# Nanobody designs against a Nocardia recombinase domain protein

The target was a resolvase/invertase-type recombinase catalytic domain-containing protein from Nocardia.

Target sequence: MIYGYARAAHPWDLTVEVVSLRRSGCDHVFHDAYTEDDPREDWAQLIERVQPGDTIRFVEFDRVARDTDEAVFILDGLTELGVQTEFLVHRH

Starting nanobody, numbered sequentially along the chain: QVQLQESGGGLVQAGGSLRLSCAASGSIFGNYAWTWYRQAPGKQREWVATMFSPGDIDYASSVEGRFTLSRDNAKNTVYLQMNSLKPEDTAVYYCNLLLNLKDYWGQGTQVTVSS

Computed backbone of the complex, before any changes:
């Protein structure tokens, strides 16, 4: 399963990210907004669904978390679960 | 609440043309992406083209120059004009509307291109 995770401050940008992840081949795309007091509900659902051998794809590294140390911690935890992480290369 | 209805699929010879329609029932106000996907038997779903509000359009490289996406605002309908059709364009074509981050999907329309 290839999952996408989109995260942006503005609904317009989030729409563009969701489409970009889908066009790259993601089976399902989850999304959260930065500008709401949002406990990342879609992220929590995604983490409950992933299995070893699945992939989570992001547009860019900072979609994992805004703080770099937090992002690295999250990615390391996914690796320990056997979940691959990928980042979109820019469109050609 | 939006519902999508695709139409315009059918059987056509290679080199021919078809126009697919995706009509939305209901209000389409807000940020949207209106996308065509296609899926051939035994293959993964393939992105074909997307129209963003307020009008940017992107095409897959495999269809660019042959397919044209357009909208009739009065009818809340997008059209996919497919020219110079090839057997490899054979698939079920699906319409998707991502409106204010909510997904709406059509049921699909079959396009078959014979050589």
């Amino acid at each position: 399963m290839i999952y996408g995770y989109a995260r942006a401050a503005h609904p317009w940008d989030l729409t563009v990210e969701v489409v970009s992840l889908r066009r790259s081949g993601c089976d399902h795309v989850f999304h959260d907004a930065y500008t709401e007091d949002d406990p990342r509900e879609d992220w929590a659902q995604l983490i409950e669904r992933v299995q070893p051998g699945d992939t989570i794809r992001f547009v860019e590294f900072d979609r994992v978390a805004r703080d770099t140390d937090e992002a690295v911690f999250i990615l390391d935890g996914l690796t320990e679960l056997g979940v691959q992480t990928e980042f979109l290369v820019h469109r050609h | 609440q939006v519902q999508l209805q695709e139409s315009g699929g059918g059987l056509v010879q290679a080199g021919g043309s078809l126009r697919l329609s995706c009509a939305a029932s209901g209000s389409i106000f807000g940020n949207y992406a209106w996308t065509w996907y296609r899926q051939a038997p035994g293959k993964q779903r393939e992105w074909v083209a997307t129209m963003f509000s307020p009008g940017d359009i992107d095409y897959a490289s495999s269809v660019e120059g042959r397919f044209t996406l357009s909208r009739d605002n009065a009818k809340n309908t997008v059209y996919l004009q497919m020219n110079s059709l090839k057997p490899e364009d054979t698939a079920v074509y699906y319409c998707n509307l991502l409106l204010n981050l909510k997904d709406y999907w059509g049921q699909g329309t079959q396009v078959t291109v014979s050589s």

All structures and changes in binding described here were predicted by a computational model, and none was measured.

## CDR1 and CDR2 along the target helix

When F29S/A33F was put into CDR1 of the starting binder, predicted affinity fell sharply. The binder's Phe29 had made no consistent contact, and Ala33 had only grazed the target's Thr15 and Val19. The mutant could not be placed reliably on the target. A phenyl ring may have been too large for position 33, or losing Phe29 may have disturbed the loop. The starting binder remained the template, the best design so far, on which each new design was built.

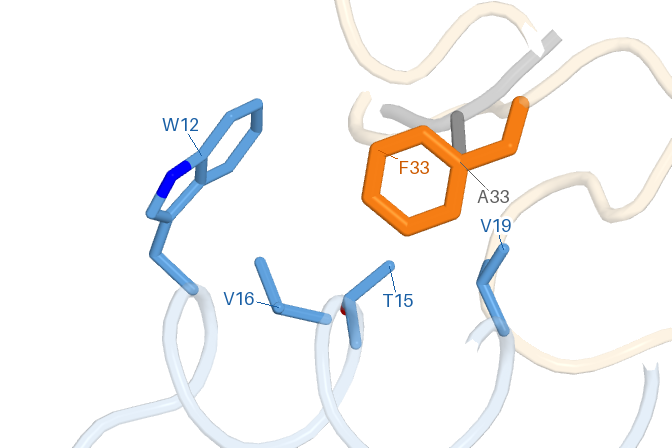
A33F beside target Trp12, Thr15, Val16 and Val19, with the old side chain in gray, the new one in orange and target residues in blue. These views use one predicted model apiece and draw its polar contacts as dashes; only those that persist from model to model count as bonds in the text.

In the T50I/P54R variant, modelled binding was about as strong as in the template. In the binder's CDR2, Ile50 lay against the target's Val19 as threonine had, and Arg54 replaced proline against the target's Trp12. Elsewhere, the binder's Leu98 lost contact with the target's Thr15. The larger side chains reached no new partners and were not kept.

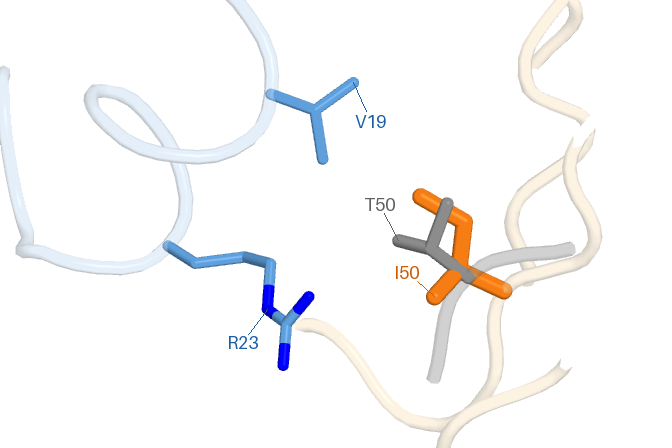
T50I with target Val19 and Arg23.

Relative to the template, P54N made the nanobody a better predicted binder. Asparagine rested against the target's Trp12, as proline had, so the contacts did not explain the gain. Releasing proline's backbone constraint may have let CDR2 settle more comfortably, or a small polar group may have suited the edge of the indole ring. This design became the template.

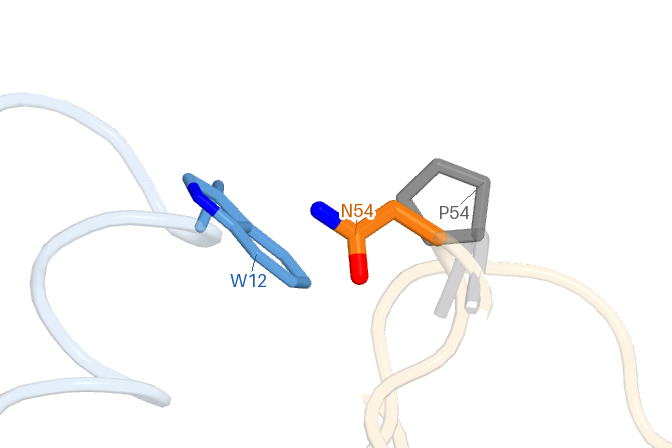
P54N next to target Trp12.

The binder with F52L/S53D was a weaker predicted hit than the template. Its Phe52 had spanned the target's Trp12, Val16 and Val19, whereas leucine reached only Val19. Binder position 53 brushed Trp12 as either serine or aspartate. The binder's Asp58 gained packing against the target's Arg23, while its Leu98 lost the target's Thr15. Reduced coverage of the hydrophobic patch was a likely cause, although the new charge could have contributed. Both mutations were discarded.

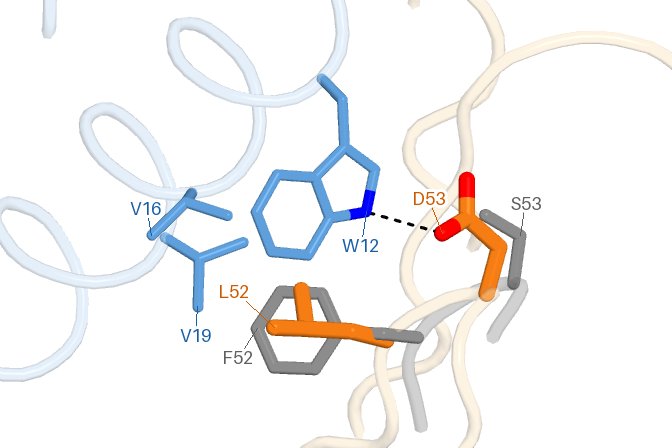
F52L/S53D with target Trp12, Val16 and Val19.

## The target's arginines and hydrophobic patch

Swapped into the template, D58Q did not appreciably alter predicted binding. The salt bridge from this CDR2 position to the target's Arg23 became a hydrogen bond. A neutral partner therefore seemed to serve that arginine about as well as a charged one, perhaps because water weakens exposed ion pairs. The template kept Asp58.

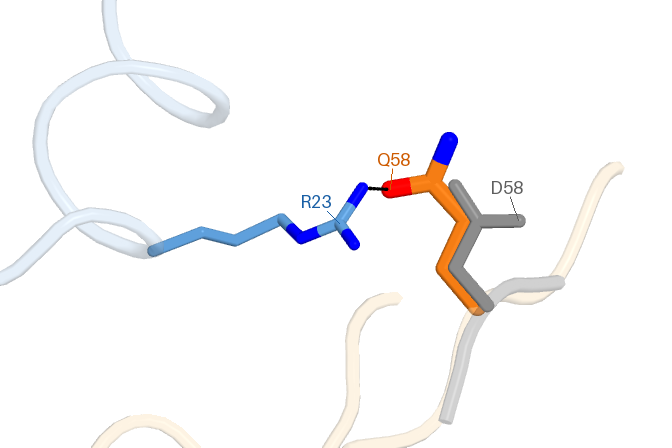
D58Q beside target Arg23.

Taken together, Y32R/L101I appeared to disfavor binding strongly in the model. The binder's Tyr32, in CDR1, had lightly touched the target's Trp12 and Thr15, while Leu101, in CDR3, had nestled against the target's Leu14, Thr15 and His31. No dependable complex emerged for the mutant. A positive charge near a largely nonpolar surface, or isoleucine's branching close to the backbone, could have been responsible. Neither mutation was retained.

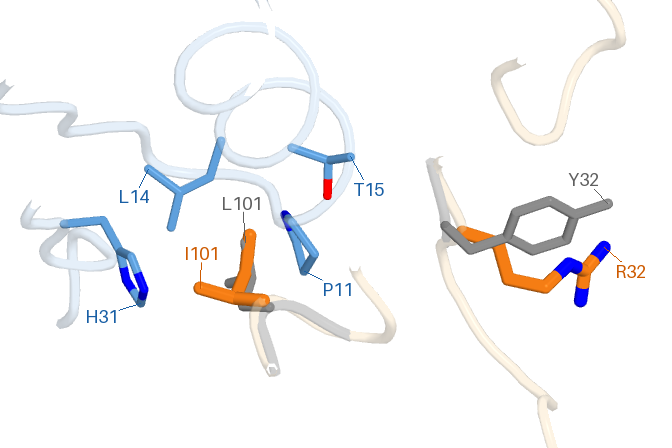
Y32R/L101I with target Pro11, Leu14, Thr15 and His31.

With F52N/N96R in the binder, predicted affinity dropped steeply, and the model found no convincing binding arrangement. The first mutation put a small polar amide where the binder's ring had covered the target's Trp12, Val16 and Val19. The second put a positive charge at a CDR3 position that had just reached the target's Arg22. Lost hydrophobic burial and charge repulsion were both plausible, and the template was unchanged.

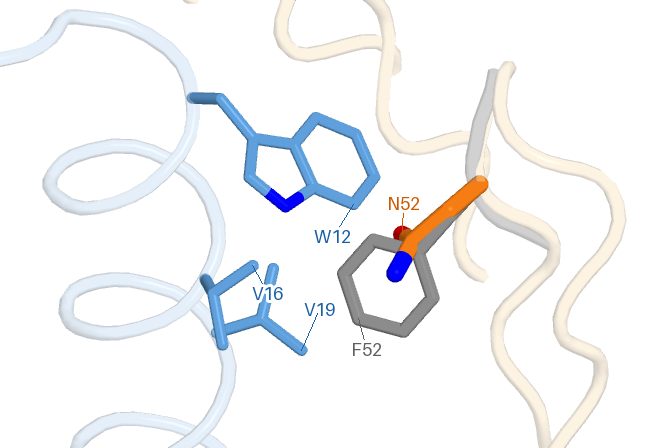
F52N, laid onto the earlier design's pose, with target Trp12, Val16 and Val19.

In the D58E/D103S variant, the computed association was far weaker than in the template. The binder's Glu58 preserved the salt bridge to the target's Arg23. In CDR3, Ser103 offered the target's Arg22 only a hydrogen bond where aspartate had formed a salt bridge, and a new hydrogen bond from the binder's Asn96 to Arg22 did not rescue the design. The lost charge at 103 was the likelier cause, though glutamate's extra length may also have mattered. The pair was dropped.

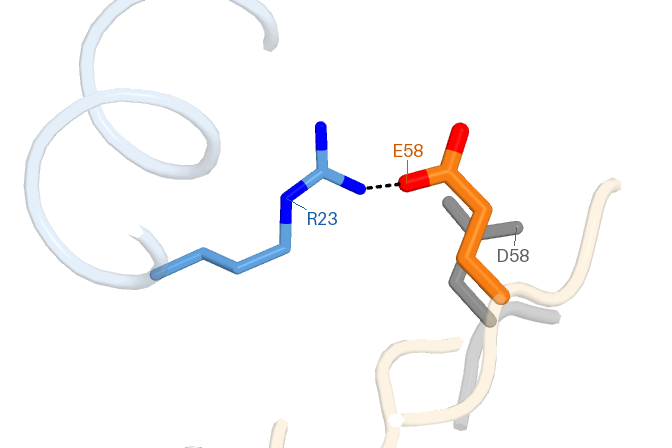
D58E facing target Arg23.

## CDR1 and CDR2 from Trp12 to Arg23

Compared with the template, N31D/T50A gave a better predicted binder. In CDR1, Asp31 kept asparagine's contact with the target's Trp12 and added a hydrogen bond to that residue's backbone. Carboxylates often accept such bonds from free backbone amides near the start of a helix.

The binder's Ala50 gave up threonine's contact with the target's Val19, but framework Trp47 now met that valine, and the binder's Tyr59 formed a backbone hydrogen bond with the target's Arg23. The smaller side chain may have allowed a closer approach. The credit could not be divided, and both mutations entered the template.

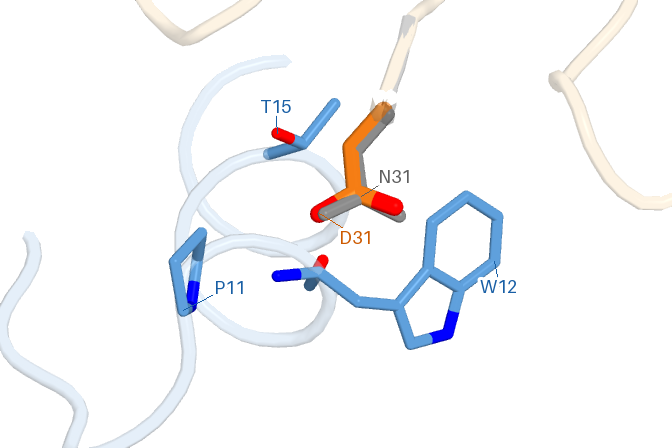
N31D with target Pro11, Trp12 and Thr15.

The binder carrying F29T/D58Q was a stronger predicted hit than this template. Its position 29 had no lasting target contact before or after. Its Asp58 by now only skimmed the target's Arg23, and the longer glutamine made a hydrogen bond there. The binder's Trp47 also traded contact with the target's Val19 for Arg22. Because D58Q alone had been neutral earlier, the gain could have reflected the changed setting, an indirect effect of Thr29 on CDR1, or both. This design became the template.

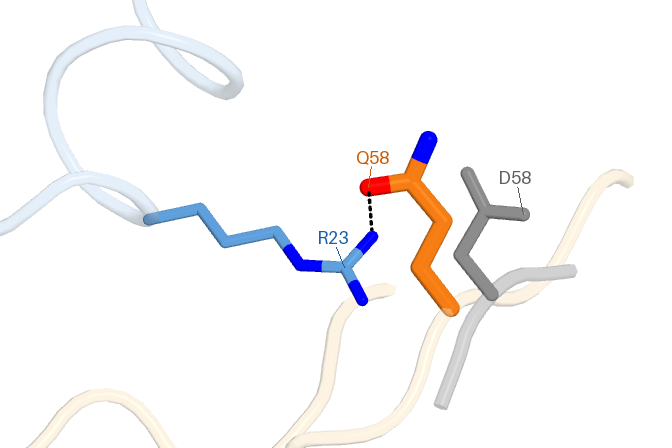
D58Q and target Arg23.

## CDR1 and CDR3 around the target's Thr15

Introduced into the template, Y32D impaired predicted binding. Like tyrosine, the binder's Asp32 had only marginal contact with the target's Trp12 and Thr15, but the binder's Trp47 lost its contact with the target's Arg22. A second carboxylate directly after the binder's Asp31 may have shifted the loop and, with it, the whole nanobody. Tyr32 was kept.

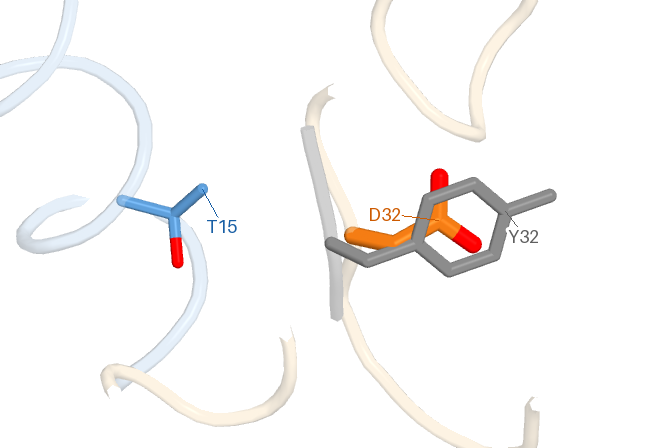
Y32D near target Thr15.

As a pair, L98F/D103S appeared strongly unfavorable for modelled binding. In CDR3, Phe98 met the target's Thr15 and Val18 just as leucine had, so its bulk brought no new partner. The binder's Ser103 again reduced the salt bridge with the target's Arg22 to a hydrogen bond. Both designs containing D103S had now fared much worse, which suggested a need for the charge, although neither isolated it. The template stood.

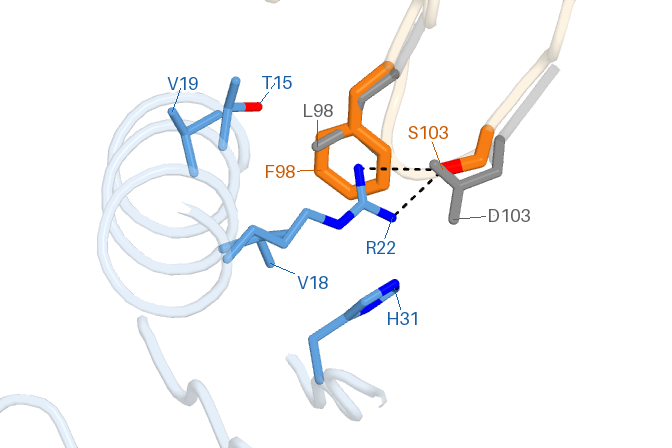
L98F/D103S with target Thr15, Val18, Val19, Arg22 and His31.

When Y32F/L98D was introduced, predicted affinity fell greatly, and the binder had no well-defined position on the target. Y32F removed a hydroxyl from a residue at the fringe of the target's Trp12 and Thr15. L98D put a carboxylate where leucine had covered the target's Thr15 and Val18. Burying a charge against nonpolar groups is costly, which made L98D the more probable cause. The design was set aside.

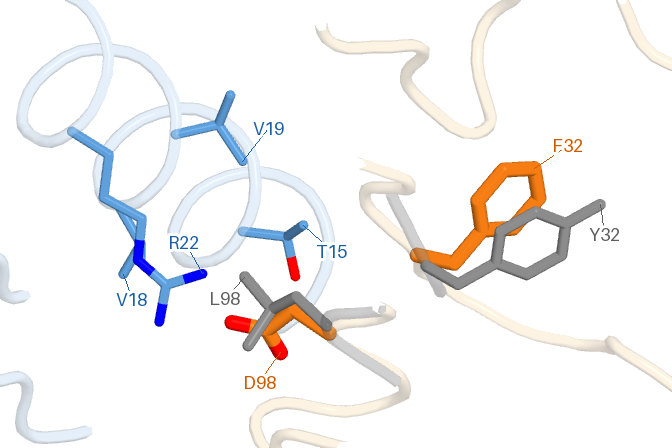
Y32F/L98D with target Thr15, Val18, Val19 and Arg22.

## Binder positions 52 and 96

In the F52L/N96R variant, predicted binding was much weaker than in the template, and no trustworthy complex was obtained. Leucine at binder position 52 had earlier given a modelled complex, although one lacking its contacts with the target's Trp12 and Val16. The more severe result here hinted that the binder's Arg96 was poorly tolerated near the target's Arg22, but the template had also changed in between. Neither mutation was adopted.

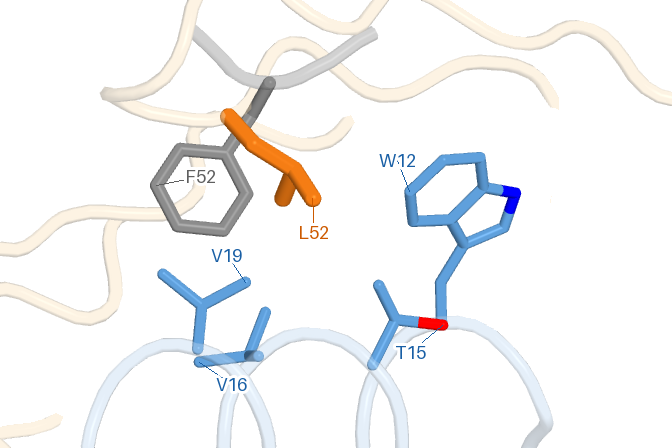
F52L with target Trp12, Thr15, Val16 and Val19.

Relative to the template, F52V/N96R made a far poorer predicted binder, again without a reliable placement. Valine was hydrophobic but probably too short to span the target's Trp12, Val16 and Val19. Every design with N96R had also lost the binder's Phe52, so repulsion from the target's Arg22 could not be separated from loss of the ring. The template kept Phe52 and Asn96.

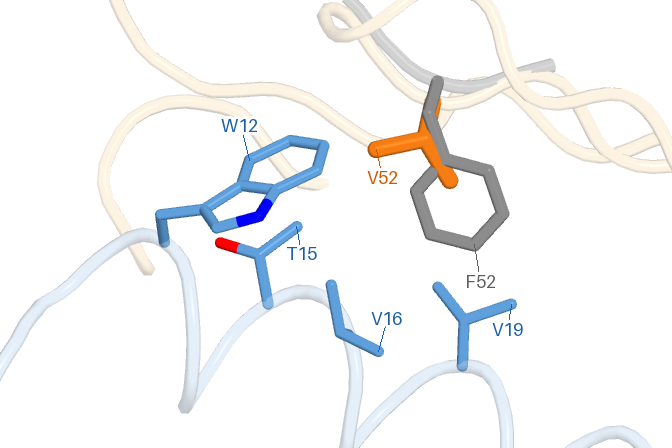
F52V, superposed on the earlier design's pose, with target Trp12, Thr15, Val16 and Val19.

## Binder position 32

The binder with Y32M was predicted to be a hit comparable to the template. Methionine made the same slight contact with the target's Trp12 and Thr15 as tyrosine. An aromatic ring therefore seemed unnecessary, and the earlier loss with aspartate more likely reflected its charge or shortness. The mutation was not carried forward.

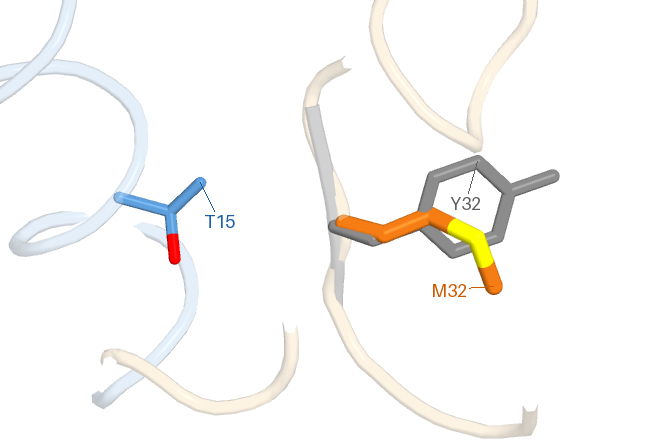
Y32M near target Thr15.

Swapped in alone, Y32F left predicted binding essentially unchanged. The binder's Phe32 still only grazed the target's Trp12 and Thr15, so the hydroxyl appeared dispensable. This result also pointed to L98D as the source of the large loss with Y32F/L98D on the same template. Tyr32 stayed.

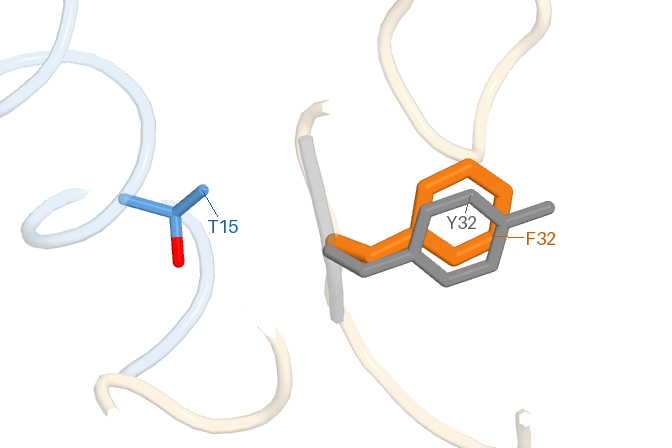
Y32F near target Thr15.

## The resulting interface

The best design overall carried F29T/N31D/T50A/P54N/D58Q. It was predicted to bind far better than the starting nanobody, and its interface was modelled with confidence.

Final sequence: QVQLQESGGGLVQAGGSLRLSCAASGSITGDYAWTWYRQAPGKQREWVAAMFSNGDIQYASSVEGRFTLSRDNAKNTVYLQMNSLKPEDTAVYYCNLLLNLKDYWGQGTQVTVSS

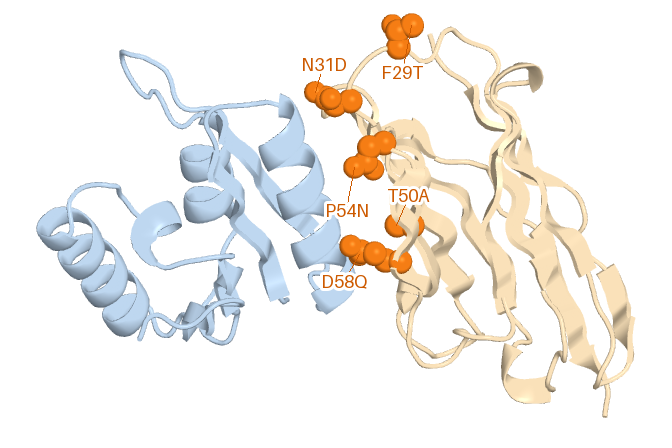
The final complex, with the target in pale blue, the binder in pale orange and side chains that differ from the start as orange spheres.

The predictions favored a binder that covered the nonpolar face of the target's helix and supplied polar partners at either end. At the center, they favored the binder's Phe52 across the target's Trp12, Val16 and Val19, and its Leu98 against the target's Thr15 and Val18. The binder's Leu101 extended this cover to the target's Leu14 and His31.

Around the target's Trp12, the preferred binder residues were Asn54 and an Asp31 hydrogen-bonded to the target backbone. At the other end, the target's Arg22 appeared to want the negative charge of the binder's Asp103, whereas its Arg23 was well served by hydrogen bonds from the binder's Gln58 and Tyr59. Framework Trp47 lay against both arginines. Binder position 32 accepted large uncharged side chains, and Ala50 and Thr29 were favored only as members of pairs.

The predictions argued most directly against aspartate at binder positions 32 and 98. On the evidence of paired mutations, they also disfavored smaller side chains at 52, serine at 103, arginine at 32 or 96, phenylalanine at 33 or 98, and isoleucine at 101.